# Side-chain swaps in a minibinder against a BTB domain-containing protein

The target is a BTB domain-containing protein from Rhizophagus irregularis.

Target sequence: MIIFNKPNISPTVFEMILKYIYTGELNLINKPGEDILGLLVASDELLLEELFNYSQNCLSYLIKEKQSWFQQNFVHVLNTISKLANCEKLQEYCIESICMDLQSLITLKGFSKLDKDILYYLLERDDLQVEETVIWDYLIKWGIEQADLDNNRANWDHEEYEALKKTLI

Starting binder sequence: LREFIELLLDLEFRVERLKKKGKPVANELRELLTEVAEFVKKRSKDKNDGFEERRGDRIIIAQIKELKELIEEAA

Predicted structure:
């Protein structure tokens, strides 16, 4: 017996998949970005190649046209798509978009939830228009928030430095 | 960059202790920071044929410069 194990498929996304399967049509123009992202993940899990490619194109368009949504959701988007095969163009497009505006994006809530490997990839890019000392500060900010440390490093003893080291390596 | 995180944070800890304790260890820390910077620069030149430095190496060198400035403020 094949067990249908789709813990990442919401009822809304499942309905969109069923509509596509039975009608051959799906319009994503007015769907929330969260639903398009969920559809991208679900179509990858279900090996629905045409739907996967369509979802990628729609998400790319959404990121371009609704930058405020992307600014509020870029961490979730990047963490999600970095785990997917066959969406390297979308992944790089997202990274390039963030590099152009990183200074404003790093102040947003949730930056510390960015995956560590993605963080290092982003901060070490040559096209990042930020001074190196500021990039170091971004890395430390991520680490402090990740490890829930006191922001004032002058108050730290050995324990806090060890926690930050463990978090960043 | 990752390979130097532990070292840079250990050095920052030592610099912060210098400021809190007022101990005259500034010369040893200054020399160590200089040696690390030279190692990173030499590795970067060997790997990039001397024409361009990786962003990660520039971040390390910039942080070493910051730590040296903190030592001078504490001394």
């Amino acid at each position: 017996m094949i067990i249908f194990n789709k813990p990442n498929i919401s009822p809304t996304v499942f309905e969109m998949i069923l509509k596509y399967i039975y009608t051959g049509e799906l319009n994503l123009i007015n769907k929330p970005g969260e639903d398009i992202l969920g559809l991208l993940v679900a179509s990858d899990e279900l090996l629905l190649e045409e739907l996967f490619n369509y979802s990628q194109n729609c998400l790319s368009y959404l990121i371009k046209e609704k930058q405020s949504w992307f600014q509020q959701n870029f961490v979730h988007v990047l963490n999600t798509i970095s785990k997917l095969a066959n969406c390297e163009k979308l992944q790089e497009y997202c990274i390039e978009s963030i590099c152009m505006d990183l200074q404003s994006l790093i102040t947003l809530k949730g930056f510390s939830k960015l995956d560590k490997d993605i963080l290092y990839y982003l901060l070490e890019r040559d096209d990042l228009q930020v001074e190196e000392t500021v990039i170091w500060d971004y890395l430390i900010k991520w680490g402090i928030e990740q490890a829930d440390l006191d922001n004032n490093r002058a108050n730290w003893d050995h324990e806090e430095y060890e926690a930050l080291k463990k978090t960043l390596i | 960059l990752r390979e130097f995180i532990e070292l840079l944070l250990d050095l920052e800890f030592r610099v912060e202790r210098l400021k809190k304790k007022g101990k005259p260890v500034a010369n040893e820390l200054r020399e160590l920071l200089t040696e690390v910077a030279e190692f990173v620069k030499k590795r970067s030149k060997d790997k990039n044929d001397g024409f361009e430095e990786r962003r990660g190496d520039r971040i390390i060198i910039a942080q070493i410069k910051e730590l040296k400035e903190l030592i001078e403020e504490a001394a």

Every structure here is modeled, and every verdict on binding is a prediction drawn from the modeled interface, not a measurement.

## L8H and R58L

In the binder, Leu8 on helix 1 rests against the target's Trp136, and Arg58 on helix 3 forms a salt bridge with target Glu132. What do L8H and R58L do together?

They are predicted to be strongly deleterious and are dropped. No reliable complex emerges, perhaps because a hydrophobic contact turns polar just as a charge pair disappears.

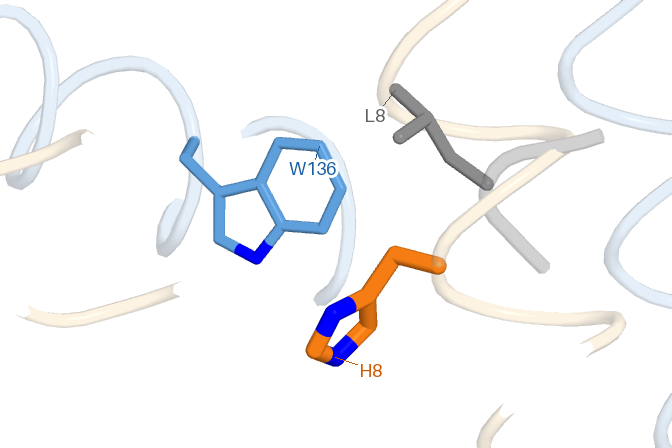
L8H beside target Trp136, with the old side chain gray, the new one orange and target residues blue. In every panel, a dashed line is a polar contact in that particular model; the text follows the consensus of the predictions, so the two can differ.

## I5Y and F13V

On helix 1, Ile5 touches target Trp136, Leu168 and Ile169, while Phe13 meets target Asp157, His158 and Tyr161. How does a variant with I5Y and F13V fare?

The prediction is strongly deleterious, so the starting design remains the parent sequence. The model cannot place this variant confidently. Tyrosine may crowd position 5, or valine may be too short at 13.

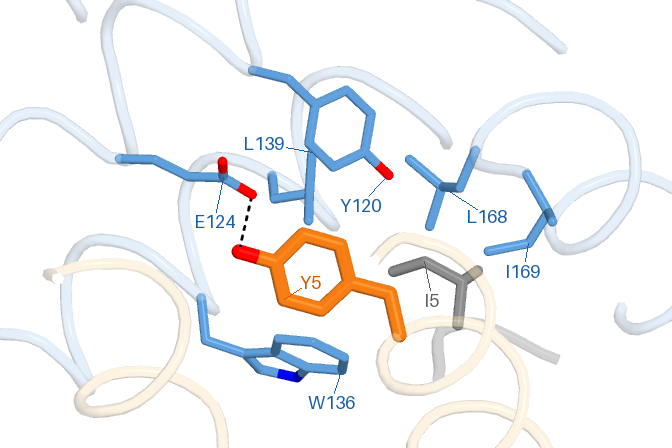
I5Y among target residues including Tyr120, Trp136, Leu168 and Ile169.

## I5V and Q63R

Binder Ile5 shares target Trp136 with Gln63 of helix 3, which hydrogen-bonds to it. What follows from I5V and Q63R?

This pair is predicted to be beneficial and joins the parent sequence. Val5 contacts target Tyr120 and Leu168, and binder Leu1 and Arg2 gain target Trp136 and Lys116, respectively. Arg63 lies against Trp136 without the hydrogen bond, near the like-charged target Arg153. Smaller valine may let helix 1 settle, though either swap could be responsible.

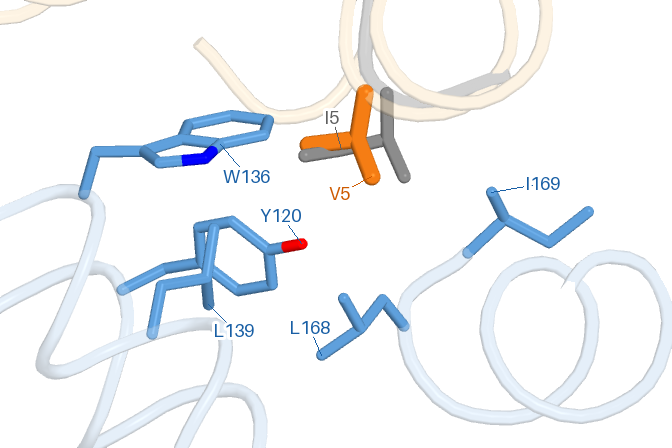
I5V with target Tyr120, Trp136, Leu139, Leu168 and Ile169.

## D10N and A62M

Asp10 on helix 1 pairs with target Lys165 but sits near the target's negative Glu162. Ala62 on helix 3 grazes target Glu132 and Thr133. What is the effect of D10N with A62M?

The variant is predicted to be deleterious and is set aside. Asn10 hydrogen-bonds to Lys165 and Met62 presses against Glu132 and Thr133, while binder Ile59 and Glu66 lose their respective contacts there. The missing salt bridge or crowding by methionine could explain the decline.

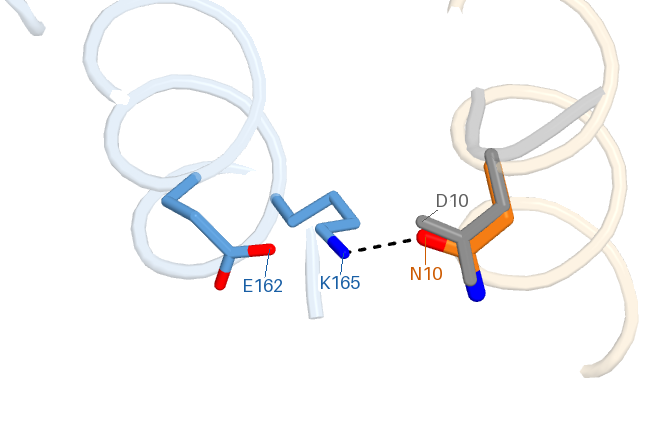
D10N near target Glu162 and Lys165.

## K20R

Lys20 on helix 1 makes no lasting contact with the target. What does K20R change?

This swap is predicted to be beneficial and is kept. Arg20 hydrogen-bonds to the backbone of target Ala154 and Trp156. With charge unchanged, the gain probably comes from arginine's reach and its broad hydrogen-donating tip.

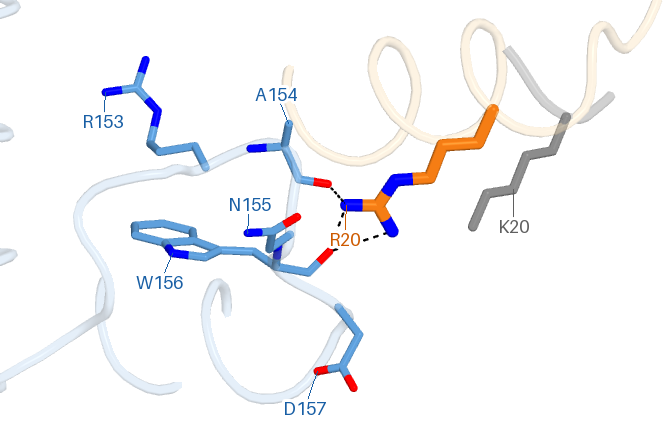
K20R alongside target residues Arg153 through Asp157.

## F13L and R55Y

Binder Phe13 covers target Asp157, His158 and Tyr161. Arg55 on helix 3 pairs with target Glu132 and hydrogen-bonds to the target backbone at Arg125, Leu128 and Val130. What happens with F13L and R55Y?

Together they are predicted to be strongly deleterious, and neither is retained. The variant has no dependable bound arrangement. Tyrosine probably cannot reproduce arginine's polar network, although losing the ring at 13 may also matter.

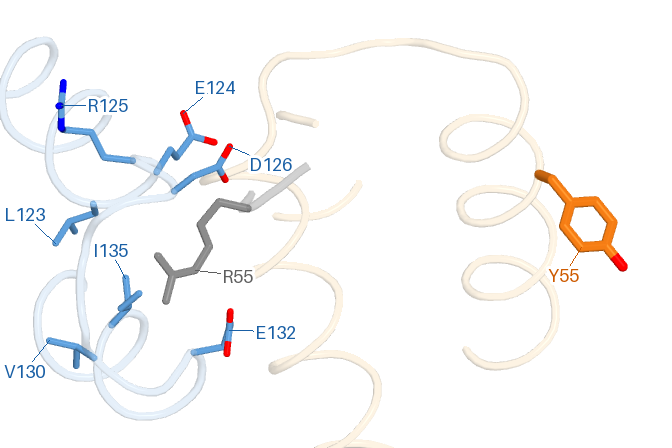
R55Y overlaid on the parent pose, near target Glu124, Arg125, Val130 and Glu132.

## E6N, E12K, F13W and I59L

Binder Glu6 touches target Lys165, binder Glu12 bonds with target Arg153 and Tyr161, and binder Phe13 also meets Tyr161. Ile59 on helix 3 nestles against target Glu132, Ile135 and Trp136. How do E6N, E12K, F13W and I59L combine?

Their predicted effect is strongly deleterious, and the parent sequence stands. No trustworthy placement is found. Repulsion between Lys12 and Arg153 is plausible, but the other swaps could share the blame.

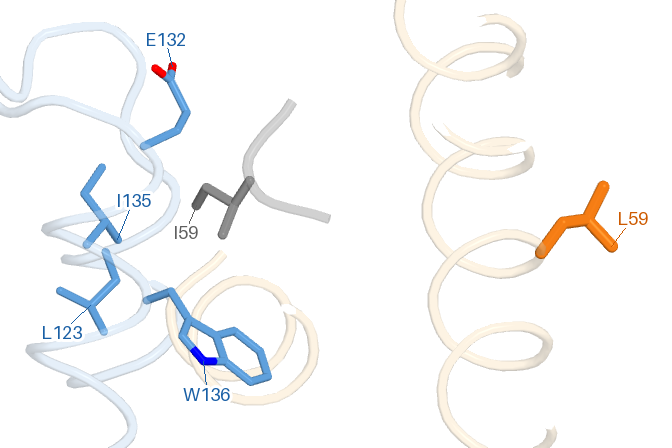
I59L overlaid on the parent pose, with target Leu123, Glu132, Ile135 and Trp136.

## E6S, L8I, F13Y and E35D

Binder Glu6, Leu8 and Phe13 contact target Lys165, Trp136 and the Tyr161 patch, respectively, while Glu35 on helix 2 has no steady target partner. What about E6S, L8I, F13Y and E35D?

The set is predicted to be beneficial, and all four carry forward. Ser6 only brushes the target, Ile8 keeps Trp136, Tyr13 rests on target His158 and Tyr161, and Asp35 stays unengaged. Binder Leu1 gains target Leu139, but other contacts are lost, leaving no clear explanation.

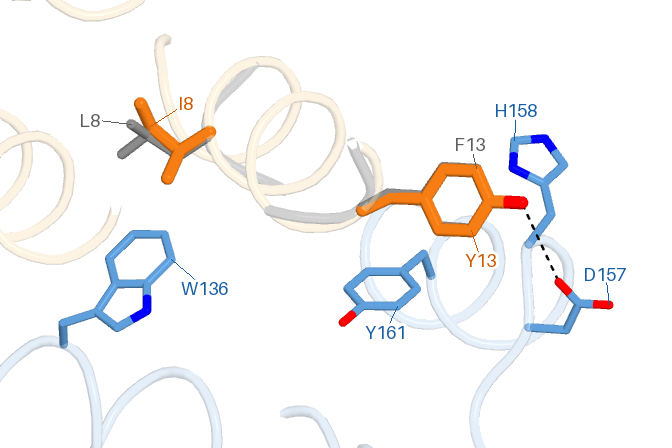
F13Y and L8I with target Trp136, Asp157, His158 and Tyr161.

## I59V

Binder Ile59 sits against target Glu132, Ile135 and Trp136. What does shortening it through I59V do?

The swap is predicted to be neutral, so isoleucine stays. Valine reaches the same partners, suggesting that the extra carbon adds little.

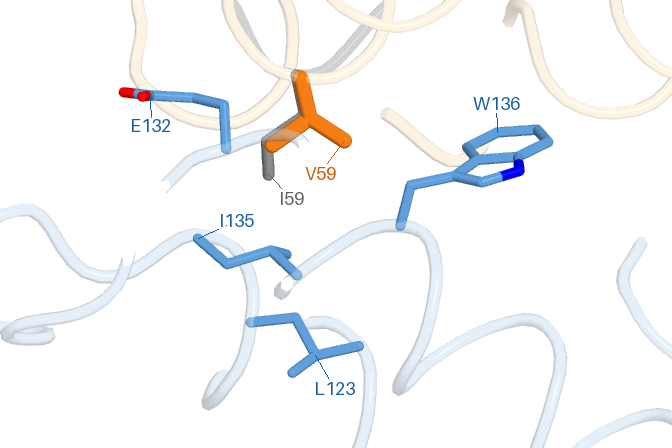
I59V amid target Leu123, Glu132, Ile135 and Trp136.

## R2K and R20K

On helix 1, Arg2 forms a salt bridge with target Asp117 and touches target Lys116 and Tyr120, while Arg20 bonds to the target backbone. How do R2K and R20K compare?

The lysine pair is predicted to be deleterious and is discarded. Lys2 preserves the salt bridge, but Lys20 loses the backbone bonds. Given the earlier result for K20R alone, position 20 is the likelier cause.

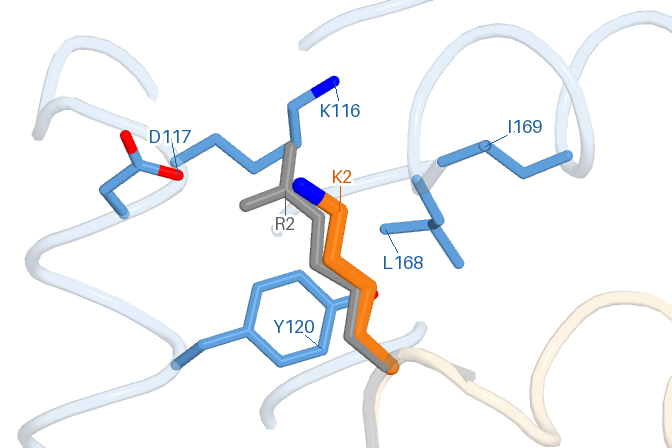
R2K with target Lys116, Asp117, Tyr120, Leu168 and Ile169.

## L1M and V25G

The binder's terminal Leu1 contacts target Tyr120, Glu124, Trp136 and Leu139. Val25, in a binder loop, has no persistent target contact. What results from L1M and V25G?

The prediction is beneficial, and both enter the parent sequence. Met1 keeps those partners except Trp136, which gains a hydrogen bond from binder Glu12 and contact with binder Ile60. Gly25 stays off the interface. Either flexible residue might let the helices adjust.

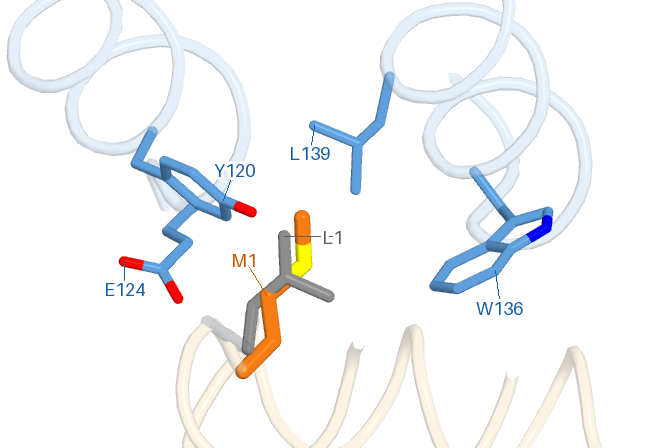
L1M beside target Tyr120, Glu124, Trp136 and Leu139.

## E16S

Glu16 on helix 1 lightly brushes target Tyr161. How does E16S turn out?

It is predicted to be neutral and is not adopted. Serine's contact is just as faint, so this position probably contributes little.

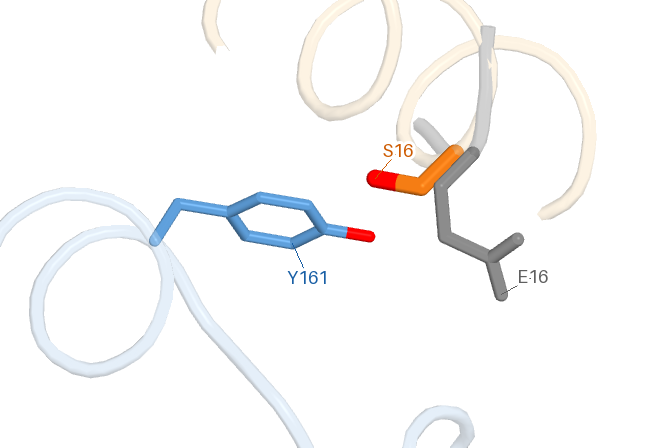
E16S next to target Tyr161.

## Y13Q

Binder Tyr13 leans on target His158 and Tyr161. What happens when Y13Q removes its ring?

The predicted effect is neutral, and tyrosine remains. Gln13 touches both partners and hydrogen-bonds to His158, which may offset the lost aromatic surface.

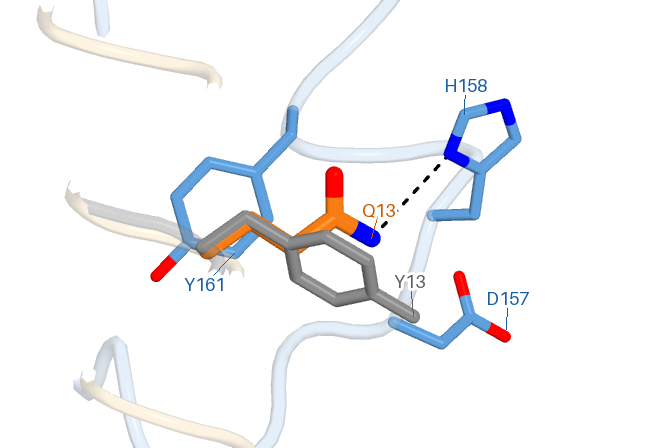
Y13Q with target Asp157, His158 and Tyr161.

## V5I and Y13F

Binder Val5 now meets target Tyr120, Trp136 and Leu168, and binder Tyr13 meets target His158 and Tyr161. What if V5I and Y13F restore the starting residues?

This variant is predicted to be neutral, leaving the parent sequence unchanged. Ile5 trades Tyr120 for target Ile169, and Phe13 keeps tyrosine's partners. The earlier gains may therefore owe something to the accompanying swaps.

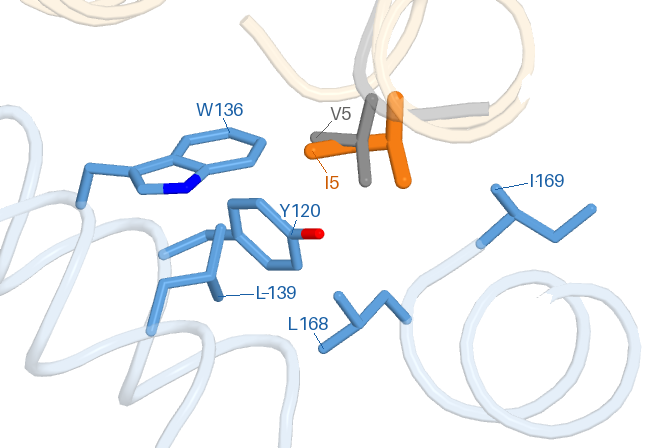
V5I among target Tyr120, Trp136, Leu139, Leu168 and Ile169.

## G56Y and R58L

On helix 3, Gly56 skims target Glu124 and Arg58 pairs with target Glu132. What comes of G56Y with R58L?

They are predicted to be strongly deleterious and are rejected. The model settles on no convincing complex. Both variants containing R58L fare this way, which points to the lost salt bridge, but that swap is never tested alone and Tyr56 could clash.

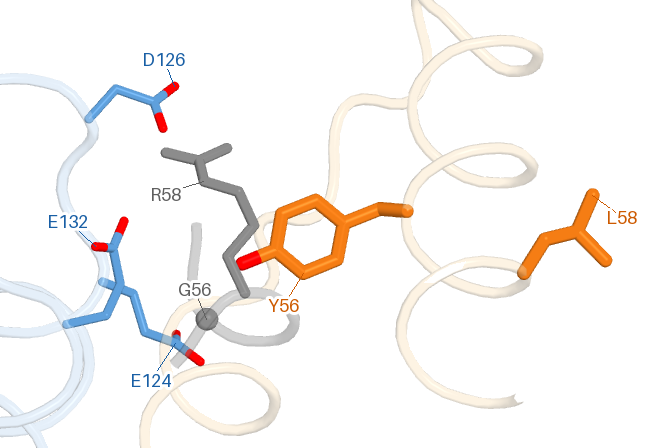
R58L and G56Y overlaid on the parent pose, with target Glu124, Asp126 and Glu132.

## What the target wants

The best design carries L1M, I5V, E6S, L8I, F13Y, K20R, V25G, E35D and Q63R, together predicted to be strongly beneficial relative to the start.

Final sequence: MREFVSLILDLEYRVERLKRKGKPGANELRELLTDVAEFVKKRSKDKNDGFEERRGDRIIIARIKELKELIEEAA

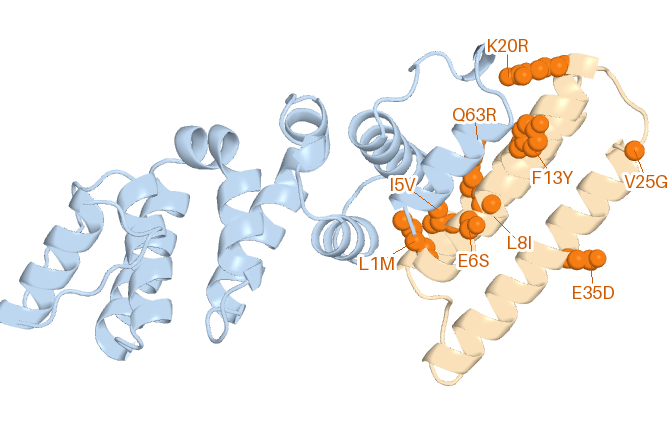
The final complex, with the target pale blue, the binder pale orange and side chains that differ from the start as orange spheres.

The predictions favor hydrophobic side chains at binder positions 1, 5, 8, 9, 59 and 60, covering the target surface around Tyr120, Trp136, Leu164 and Leu168. Valine or isoleucine suits 5 and 59. Position 13 accepts tyrosine, phenylalanine or glutamine against target His158 and Tyr161.

Around this core, they favor arginine at binder positions 20 and 55 to hydrogen-bond with the target's loop backbone, with the cleanest evidence at 20. The best model also keeps salt bridges from binder Arg2 to target Asp117, Asp10 to target Lys165, Glu12 to target Arg153, and Arg55 and Arg58 to target Glu132.

The predictions disfavor lysine at 20. They also argue against a bulky ring at 5 or 56, histidine at 8, and removing or reversing the charges at 10, 12, 55 and 58, though these warnings all rest on combined swaps.